The target is Treponema holo-[acyl-carrier-protein] synthase: MIFGVGCDIAKVSRFEKWVLSKDMISRFYNENEHVSENAGLQRKCEFYASRFAAKEAFSKALGTGIRGFNLNEVFISKDDNEKPEIKVLGNAKKMLEEKCGEKYKIHVSLSHEKEYALAFVVIEIIA

The starting design is a 93-residue minibinder: GSLIFKITEKGDEVTVELRLKADGKKRRRVFKFPAEKYRKVADAFEDMFKALAKLNGTKAPKLGETFILSNLSSRMLNALYDALTAIFSLLQQ

The predicted pose of the binder on its target:
Amino acid sequence: MIFGVGCDIAKVSRFEKWVLSKDMISRFYNENEHVSENAGLQRKCEFYASRFAAKEAFSKALGTGIRGFNLNEVFISKDDNEKPEIKVLGNAKKMLEEKCGEKYKIHVSLSHEKEYALAFVVIEIIA
Amino acid sequence: GSLIFKITEKGDEVTVELRLKADGKKRRRVFKFPAEKYRKVADAFEDMFKALAKLNGTKAPKLGETFILSNLSSRMLNALYDALTAIFSLLQQ
Repeated sequence: MIFGVGCDIAKVSRFEKWVLSKDMISRFYNENEHVSENAGLQRKCEFYASRFAAKEAFSKALGTGIRGFNLNEVFISKDDNEKPEIKVLGNAKKMLEEKCGEKYKIHVSLSHEKEYALAFVVIEIIA
Repeated sequence: GSLIFKITEKGDEVTVELRLKADGKKRRRVFKFPAEKYRKVADAFEDMFKALAKLNGTKAPKLGETFILSNLSSRMLNALYDALTAIFSLLQQ
């Protein structure tokens, strides 16, 4: 059963100041979300923008917005096939389980281009 | 390029048609699923359409209207097509 759907579009240039700030990165991103130090500014901005959009889309799909958890508690990783997946920790996980129970699946789609990053999230309750 | 999509409701069924023209390629998919599944998530899609319409410089569609996204990059149009295909495939299951 589909519990919720969320989407978000983030402007890539918004993240230019974020890339240079350890405080901003640690506030909104999990330590497991790493971009290559050798990547150019545009690539870093696209990395952070797409993941920020995914976190926002997740909060919309959950139906709470960003309430009661920090965005660094929700992060994007890759599975064995390089497919993005959402991992949830802390208060974000508690809220997810309160609303969806113990059996759920989170689907995420990420994409970006020079100016914008796009994310979709679907939360599915598994019977 | 362009991404064209239309969502229509007939009785208890919703039909979605997606058409993509980008990078010299044309792609088309049609999805059908119970209207109840769409209504549970309709607010999220309305918000998404409003955001996409702003980026495209057009008005958000009403149900039954054809929505044409033609002022976005080919990369974004392909990404939207793939994402919408994945979402509507889940609703069709």

The site lies mainly on the target's β-strands, where hydrophobic Ile2, Val5, Cys7, Ile9, Leu118, Phe120 and Val122 are joined by the more polar His107, His112, Glu113 and Tyr116. Two binder helices cover this surface. All structures and binding effects here are computed, so experiments could tell a different story.

## Mutant 1: both helices

What does p.Met48Leu/p.Leu55Phe/p.Ala83Trp do, given that the binder's Met48 rests on target Cys7 and Phe120, Leu55 on Ile9 and Tyr116, and Ala83 on Phe120?

It ranks worse than the starting design and cannot be placed reliably on the target. Tryptophan may crowd the space that alanine fills, but the three effects cannot be separated.

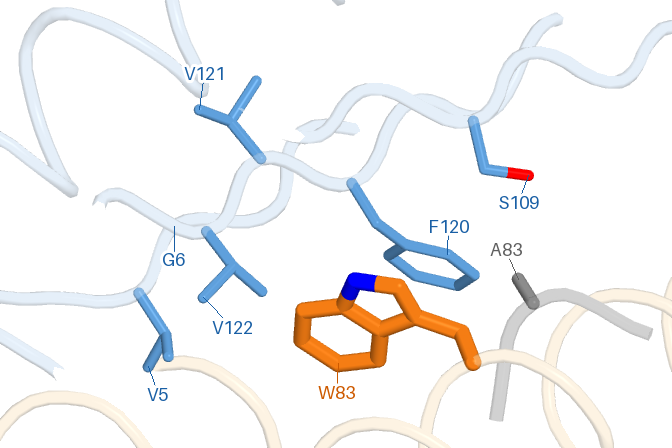
The p.Ala83Trp site with target Val5, Phe120 and Val122; the old side chain is gray, the new one orange and the target's residues blue. Dashes in these pictures mark polar contacts in a single prediction; the text counts only contacts that most of the models share.

## Mutant 2: positions 40, 55 and 87

Binder Lys40 grazes target Met1, Leu55 meets Ile9 and Tyr116, and Ile87 covers Phe120 and Val122. How does p.Lys40Arg/p.Leu55Met/p.Ile87Gly fare?

Predicted affinity decreases, and the binding mode is uncertain. Glycine removes a hydrophobic side chain and tends to loosen helices, making it a plausible contributor.

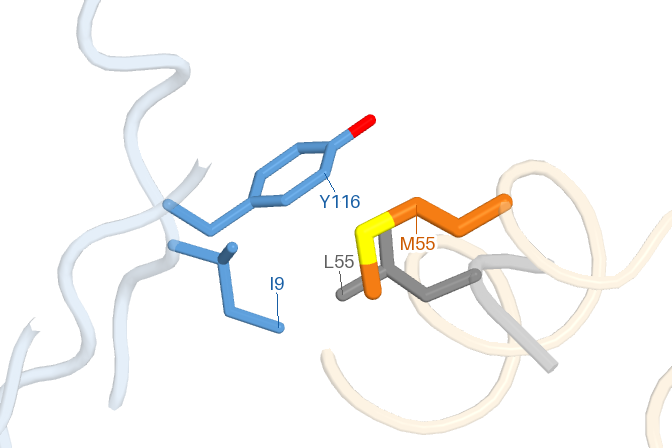
The p.Leu55Met mutation beside target Ile9 and Tyr116.

## Mutant 3: helices and loop

What follows from p.Ala44Met/p.Ser73Arg/p.Arg75His, where binder Ala44 touches target Val5, loop residue Ser73 brushes Glu113, and Arg75 lies against His112 and Glu113?

This mutant ranks far worse, with no dependable placement. One possibility is that methionine is too long for the space opposite target Val5.

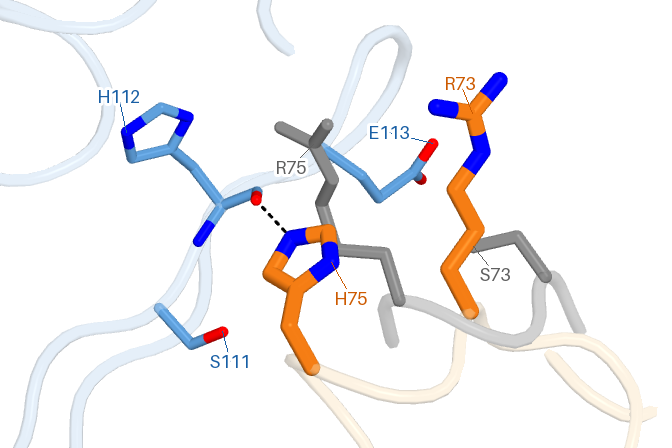
Mutations p.Ser73Arg/p.Arg75His with target Ser111, His112 and Glu113.

## Mutant 4: moving a charge

How does p.Leu55Lys/p.Ser73Ala/p.Arg75Leu compare, when binder Leu55 contacts target Ile9 and Tyr116, and the other two sit by the His112–Glu113 stretch?

It is predicted to diminish binding, and its contacts are unresolved. Putting a charge against hydrophobic target Ile9 may be part of the cost.

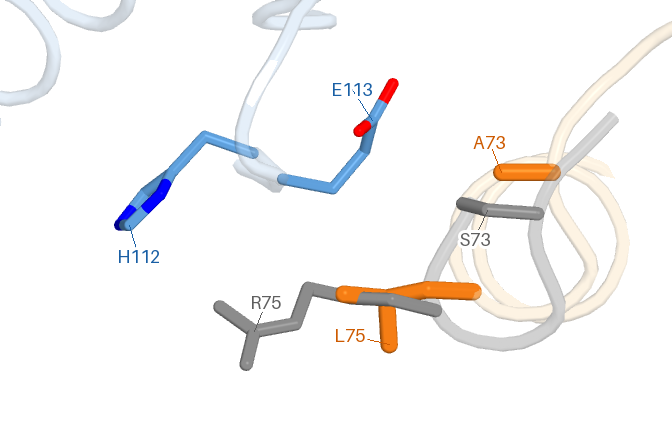
Mutations p.Ser73Ala/p.Arg75Leu near target His112 and Glu113.

## Mutant 5: position 51

Ala51, in the binder's first helix, only just reaches target Ile9. What happens with p.Ala51Ile?

The mutant ranks worse. A larger hydrophobic group looks reasonable here, and without a trustworthy complex the result goes unexplained.

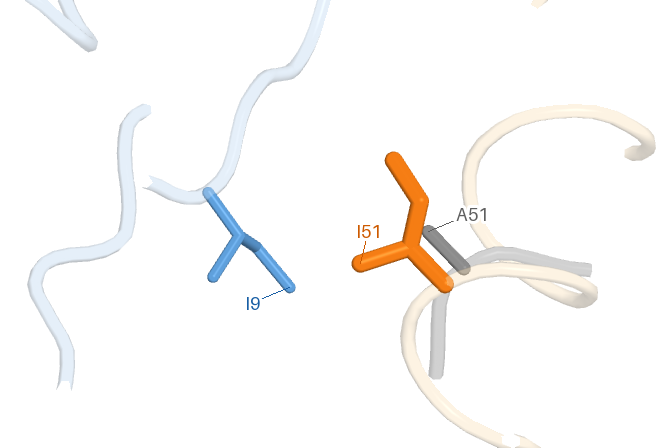
The p.Ala51Ile mutation opposite target Ile9.

## Mutant 6: position 55

What is the effect of p.Leu55Gln, which replaces the binder leucine lying against target Ile9 and Tyr116?

Predicted affinity decreases, and no clear binding mode emerges. A polar amide probably suits this patch less well than leucine. Phenylalanine, methionine and lysine also appear here in poorer mutants, though never alone.

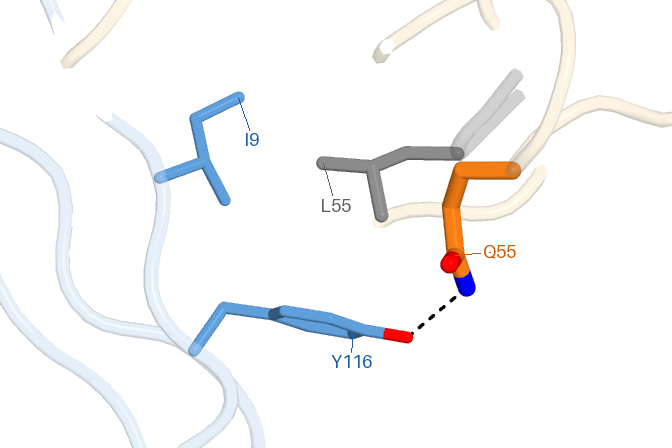
The p.Leu55Gln mutation with target Ile9 and Tyr116.

## Mutant 7: positions 52, 75 and 80

Binder Leu52 touches target Ile9, Arg75 meets His112 and Glu113, and Leu80 sits on Leu118 and Phe120. Where does p.Leu52Tyr/p.Arg75Gly/p.Leu80Ile rank?

It ranks worse, leaving the start as the best design so far. Its position on the target is uncertain; tyrosine's bulk or glycine's flexibility could be responsible.

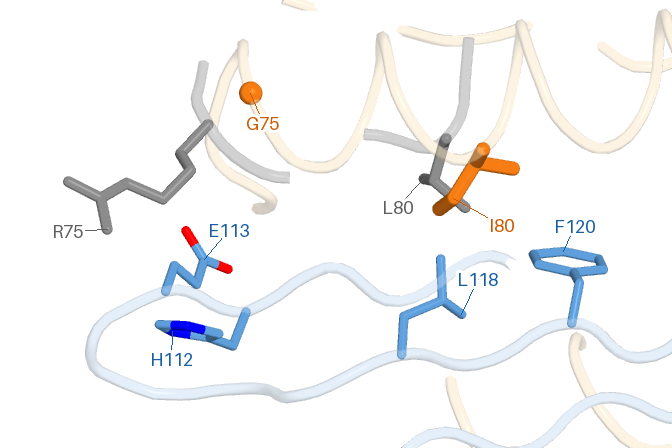
Mutations p.Arg75Gly/p.Leu80Ile with target His112, Glu113, Leu118 and Phe120.

## Mutant 8: positions 51, 74 and 86

What comes of p.Ala51Ile/p.Ser74Pro/p.Ala86Ile, given that binder Ala51 grazes target Ile9 while Ser74 and Ala86 make no lasting contact?

The combination is predicted to boost binding, and all three mutations carry forward. Binder Ile51 now meets target Cys7 and Ile9, Ile86 reaches His107, and Asp47 gains a salt bridge to target Lys60, although some second-helix contacts are lost. Since p.Ala51Ile alone ranks worse, the gain seems to require one or both of its companions. Pro74 stays clear of the target but might steady the start of the second helix.

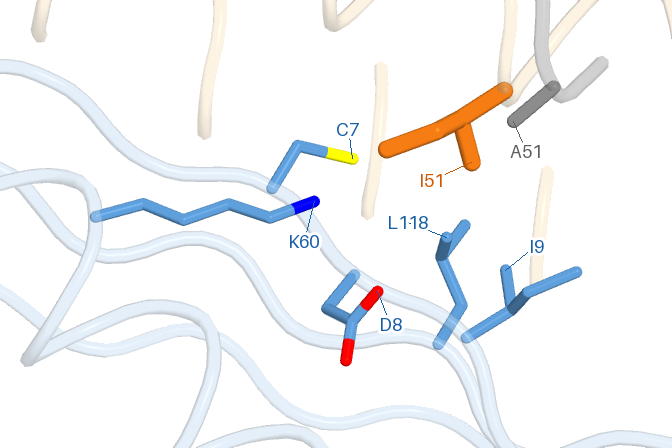
The p.Ala51Ile mutation among target Cys7, Asp8, Ile9 and Lys60.

## Mutant 9: position 44

Binder Ala44 sits against target Val5. How does the design respond to p.Ala44Ile?

Predicted affinity decreases sharply. Ile44 still touches Val5, but the salt bridge from binder Asp47 to target Lys60 disappears. The branched side chain may prop the first helix away from the target.

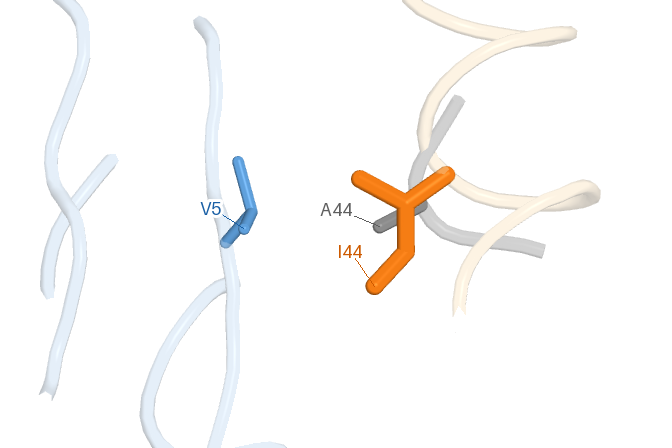
The p.Ala44Ile mutation facing target Val5.

## Mutant 10: position 41

In the best design so far, binder Val41 lightly brushes target Ile2. What does p.Val41His change?

It ranks far better and is kept. His41 lies against Ile2 and hydrogen-bonds to its backbone, which may anchor this end of the helix. Farther along, binder Ile51, Leu52 and Lys54 gain contacts with target Asp8, Leu118 and Ile9, respectively, while binder Met76 leaves Tyr116.

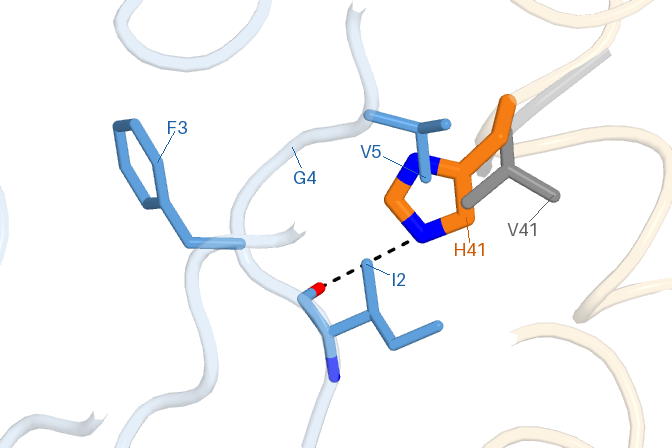
The p.Val41His mutation alongside target Ile2, Phe3, Gly4 and Val5.

## Mutant 11: position 40

What about p.Lys40Ile, at a binder lysine that skims target Met1 and Ile2?

Predicted affinity is essentially unchanged, and Lys40 stays. Ile40 makes no persistent contact, suggesting that this position contributes little to the interface.

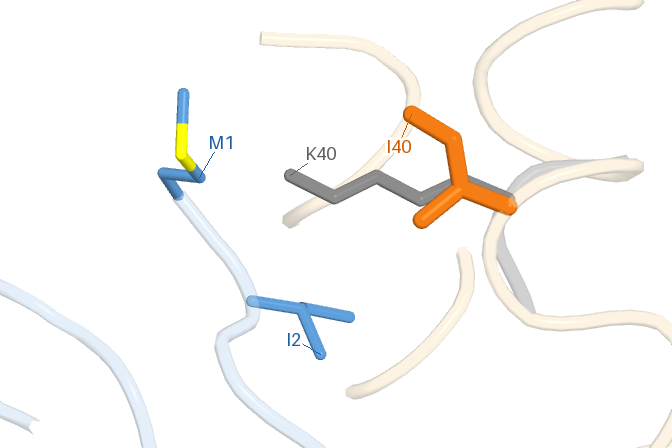
The p.Lys40Ile mutation near target Met1 and Ile2.

## Mutant 12: positions 47, 87 and 90

Binder Asp47 pairs with target Lys60, Ile87 touches Val122, and Leu90 meets Ile2 and Glu124. How does p.Asp47Ile/p.Ile87Trp/p.Leu90Tyr perform?

It is predicted to diminish binding greatly, and the complex cannot be modelled with confidence. Isoleucine cannot form the salt bridge, and two large aromatic side chains may also overfill the interface.

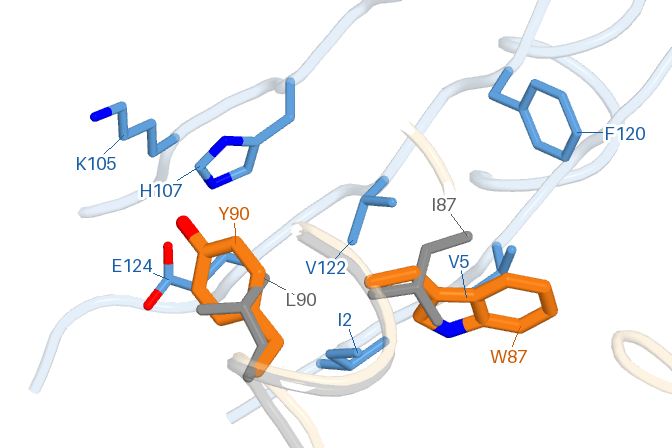
Mutations p.Ile87Trp/p.Leu90Tyr, superimposed on the earlier design's pose, with target Ile2, His107, Val122 and Glu124.

## Mutant 13: positions 46, 72 and 76

Binder Glu46 has no stable partner on the target, Leu72 grazes target Glu113, and Met76 contacts His112, Glu113 and Leu118. What results from p.Glu46Gln/p.Leu72Met/p.Met76Gln?

The mutant ranks far worse. The binder shifts, with Gln76 keeping only Glu113, Met72 brushing Leu118 and Gln46 remaining free. Binder Leu52 and Lys54 also lose their contacts with target Leu118 and Ile9. Losing methionine's hydrophobic reach at 76 is a likely cause, though it is not tested alone.

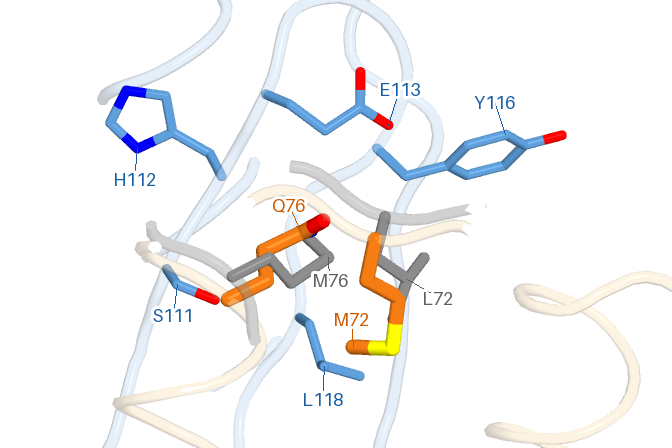
Mutations p.Leu72Met/p.Met76Gln with target His112, Glu113 and Leu118.

## Mutant 14: position 51 again

What happens when p.Ile51Tyr replaces the binder isoleucine spanning target Cys7, Asp8 and Ile9?

Predicted affinity decreases. Tyr51 keeps those neighbors and adds a hydrogen bond to target Lys60. Amid other rearrangements, however, binder His41 loses its backbone hydrogen bond, Met48 leaves target Cys7, and Leu52 leaves Leu118. Accommodating the ring seems to cost more than the new contacts return.

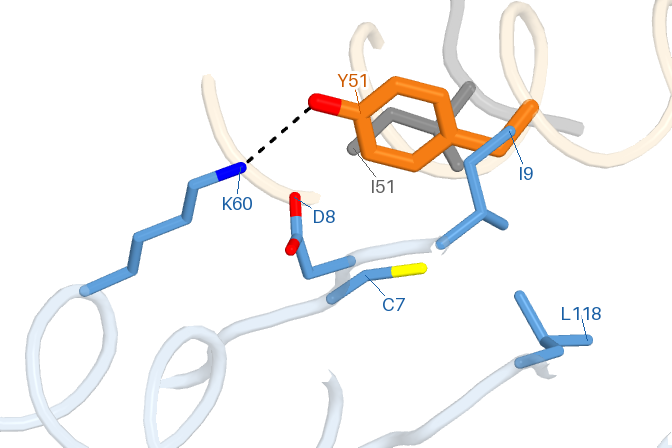
The p.Ile51Tyr mutation with target Cys7, Asp8, Ile9 and Lys60.

## Mutant 15: position 47

Binder Asp47 forms the salt bridge with target Lys60. Where does p.Asp47Leu leave the design?

It ranks far worse and has no well-defined placement. Leucine is similar in shape but uncharged, so this single mutation suggests that the charge pair matters, consistent with the mutant containing p.Asp47Ile.

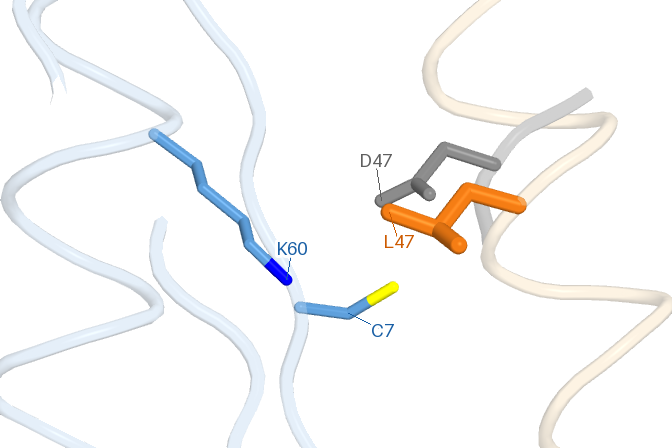
The p.Asp47Leu mutation near target Cys7 and Lys60.

## Mutant 16: the second helix

What does p.Arg75Gln/p.Ile86Leu/p.Ile87Val do, with binder Arg75 now just skimming target His112, Ile86 on His107 and Ile87 on Val122?

It ranks about the same and is not adopted. Gln75 brushes target Ser111 and His112, Leu86 retains His107, and Val87 switches to Phe120. Positions 86 and 87 appear to tolerate modest aliphatic swaps.

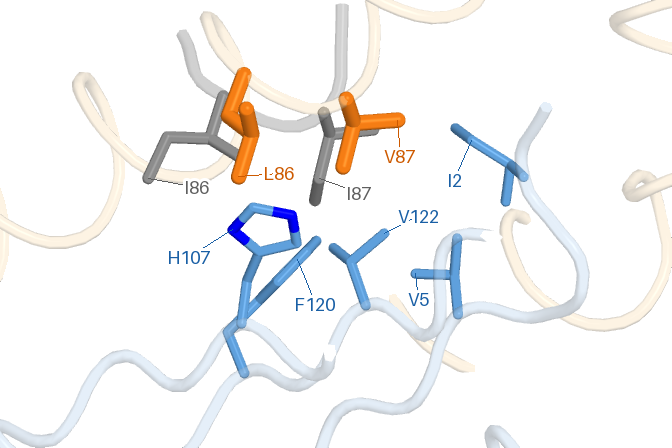
Mutations p.Ile86Leu/p.Ile87Val with target His107, Phe120 and Val122.

## Mutant 17: position 52

Binder Leu52 rests against target Leu118. How does p.Leu52Trp fare?

A large decrease in predicted affinity follows, with the binding mode left uncertain. Tryptophan is probably too big here, which would also fit the poorer mutant containing p.Leu52Tyr.

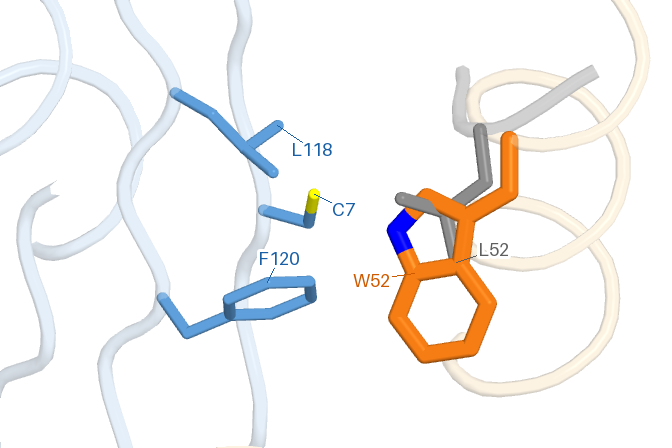
The p.Leu52Trp mutation beside target Cys7, Leu118 and Phe120.

## Mutant 18: loop and second helix

The backbone of binder Ser73 hydrogen-bonds to target Glu113, Arg75 grazes His112, and Leu80 touches Phe120. What is the effect of p.Ser73Asn/p.Arg75Met/p.Leu80Thr?

It is predicted to boost binding, and all three mutations are kept. Asn73 hydrogen-bonds to the backbone of target His112, Met75 lies along Ser111 and His112, and Thr80 retains Phe120. Binder Met76 also reaches target Ser111, and the backbone of Ala79 hydrogen-bonds to target Ser109. Together the mutations may seat the helix more snugly along this strand, though none can be credited individually.

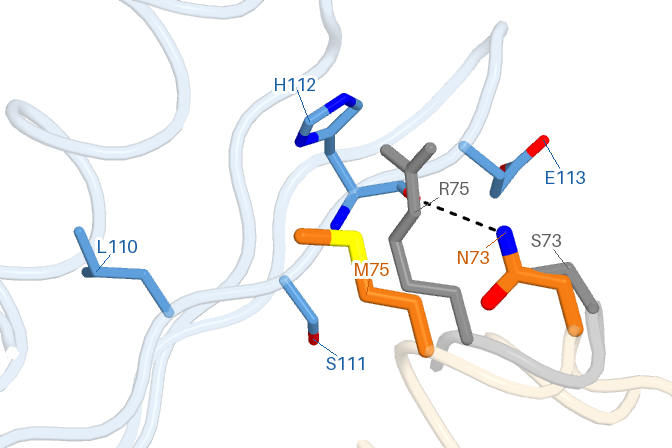
Mutations p.Ser73Asn/p.Arg75Met along target Leu110, Ser111, His112 and Glu113.

## The best design overall

Mutant 18 ranks far better than the start and has a confidently predicted interface. It carries p.Val41His/p.Ala51Ile/p.Ser73Asn/p.Ser74Pro/p.Arg75Met/p.Leu80Thr/p.Ala86Ile.

Its sequence is: GSLIFKITEKGDEVTVELRLKADGKKRRRVFKFPAEKYRKHADAFEDMFKILAKLNGTKAPKLGETFILSNLNPMMLNATYDALTIIFSLLQQ

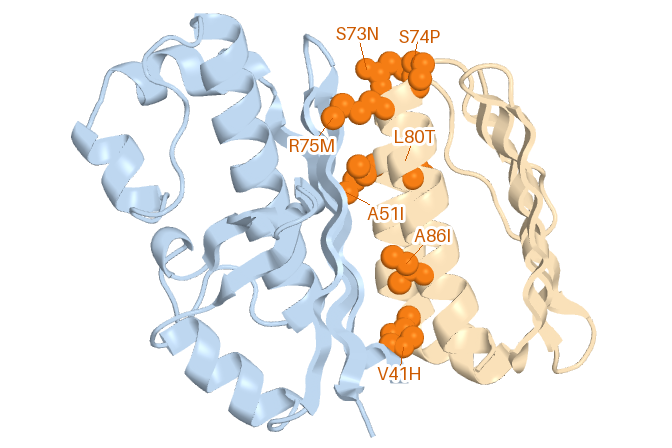
The whole final complex, with the target pale blue, the binder pale orange and side chains that differ from the start as orange spheres.

## What does this target want from a binder?

The predictions favor a largely aliphatic face on both helices. On the first, binder Met48, Ile51, Leu52 and Leu55 cover target Cys7, Ile9, Tyr116, Leu118 and Phe120. On the second, methionines at 75 and 76 follow the target's Ser111–Glu113 stretch, while medium-sized hydrophobic residues at 86, 87, 90 and 91 cover His107, Val122 and Ile2. Position 44 is best kept small, as perhaps is 83.

They also favor polar anchors around that face: histidine at 41 for the backbone of target Ile2, aspartate at 47 for target Lys60 and, less certainly, asparagine at 73 for the backbone of target His112. They argue against aromatic bulk at binder positions 51 and 52, polar replacements at 55 and probably 76, and any mutation that sacrifices the salt bridge.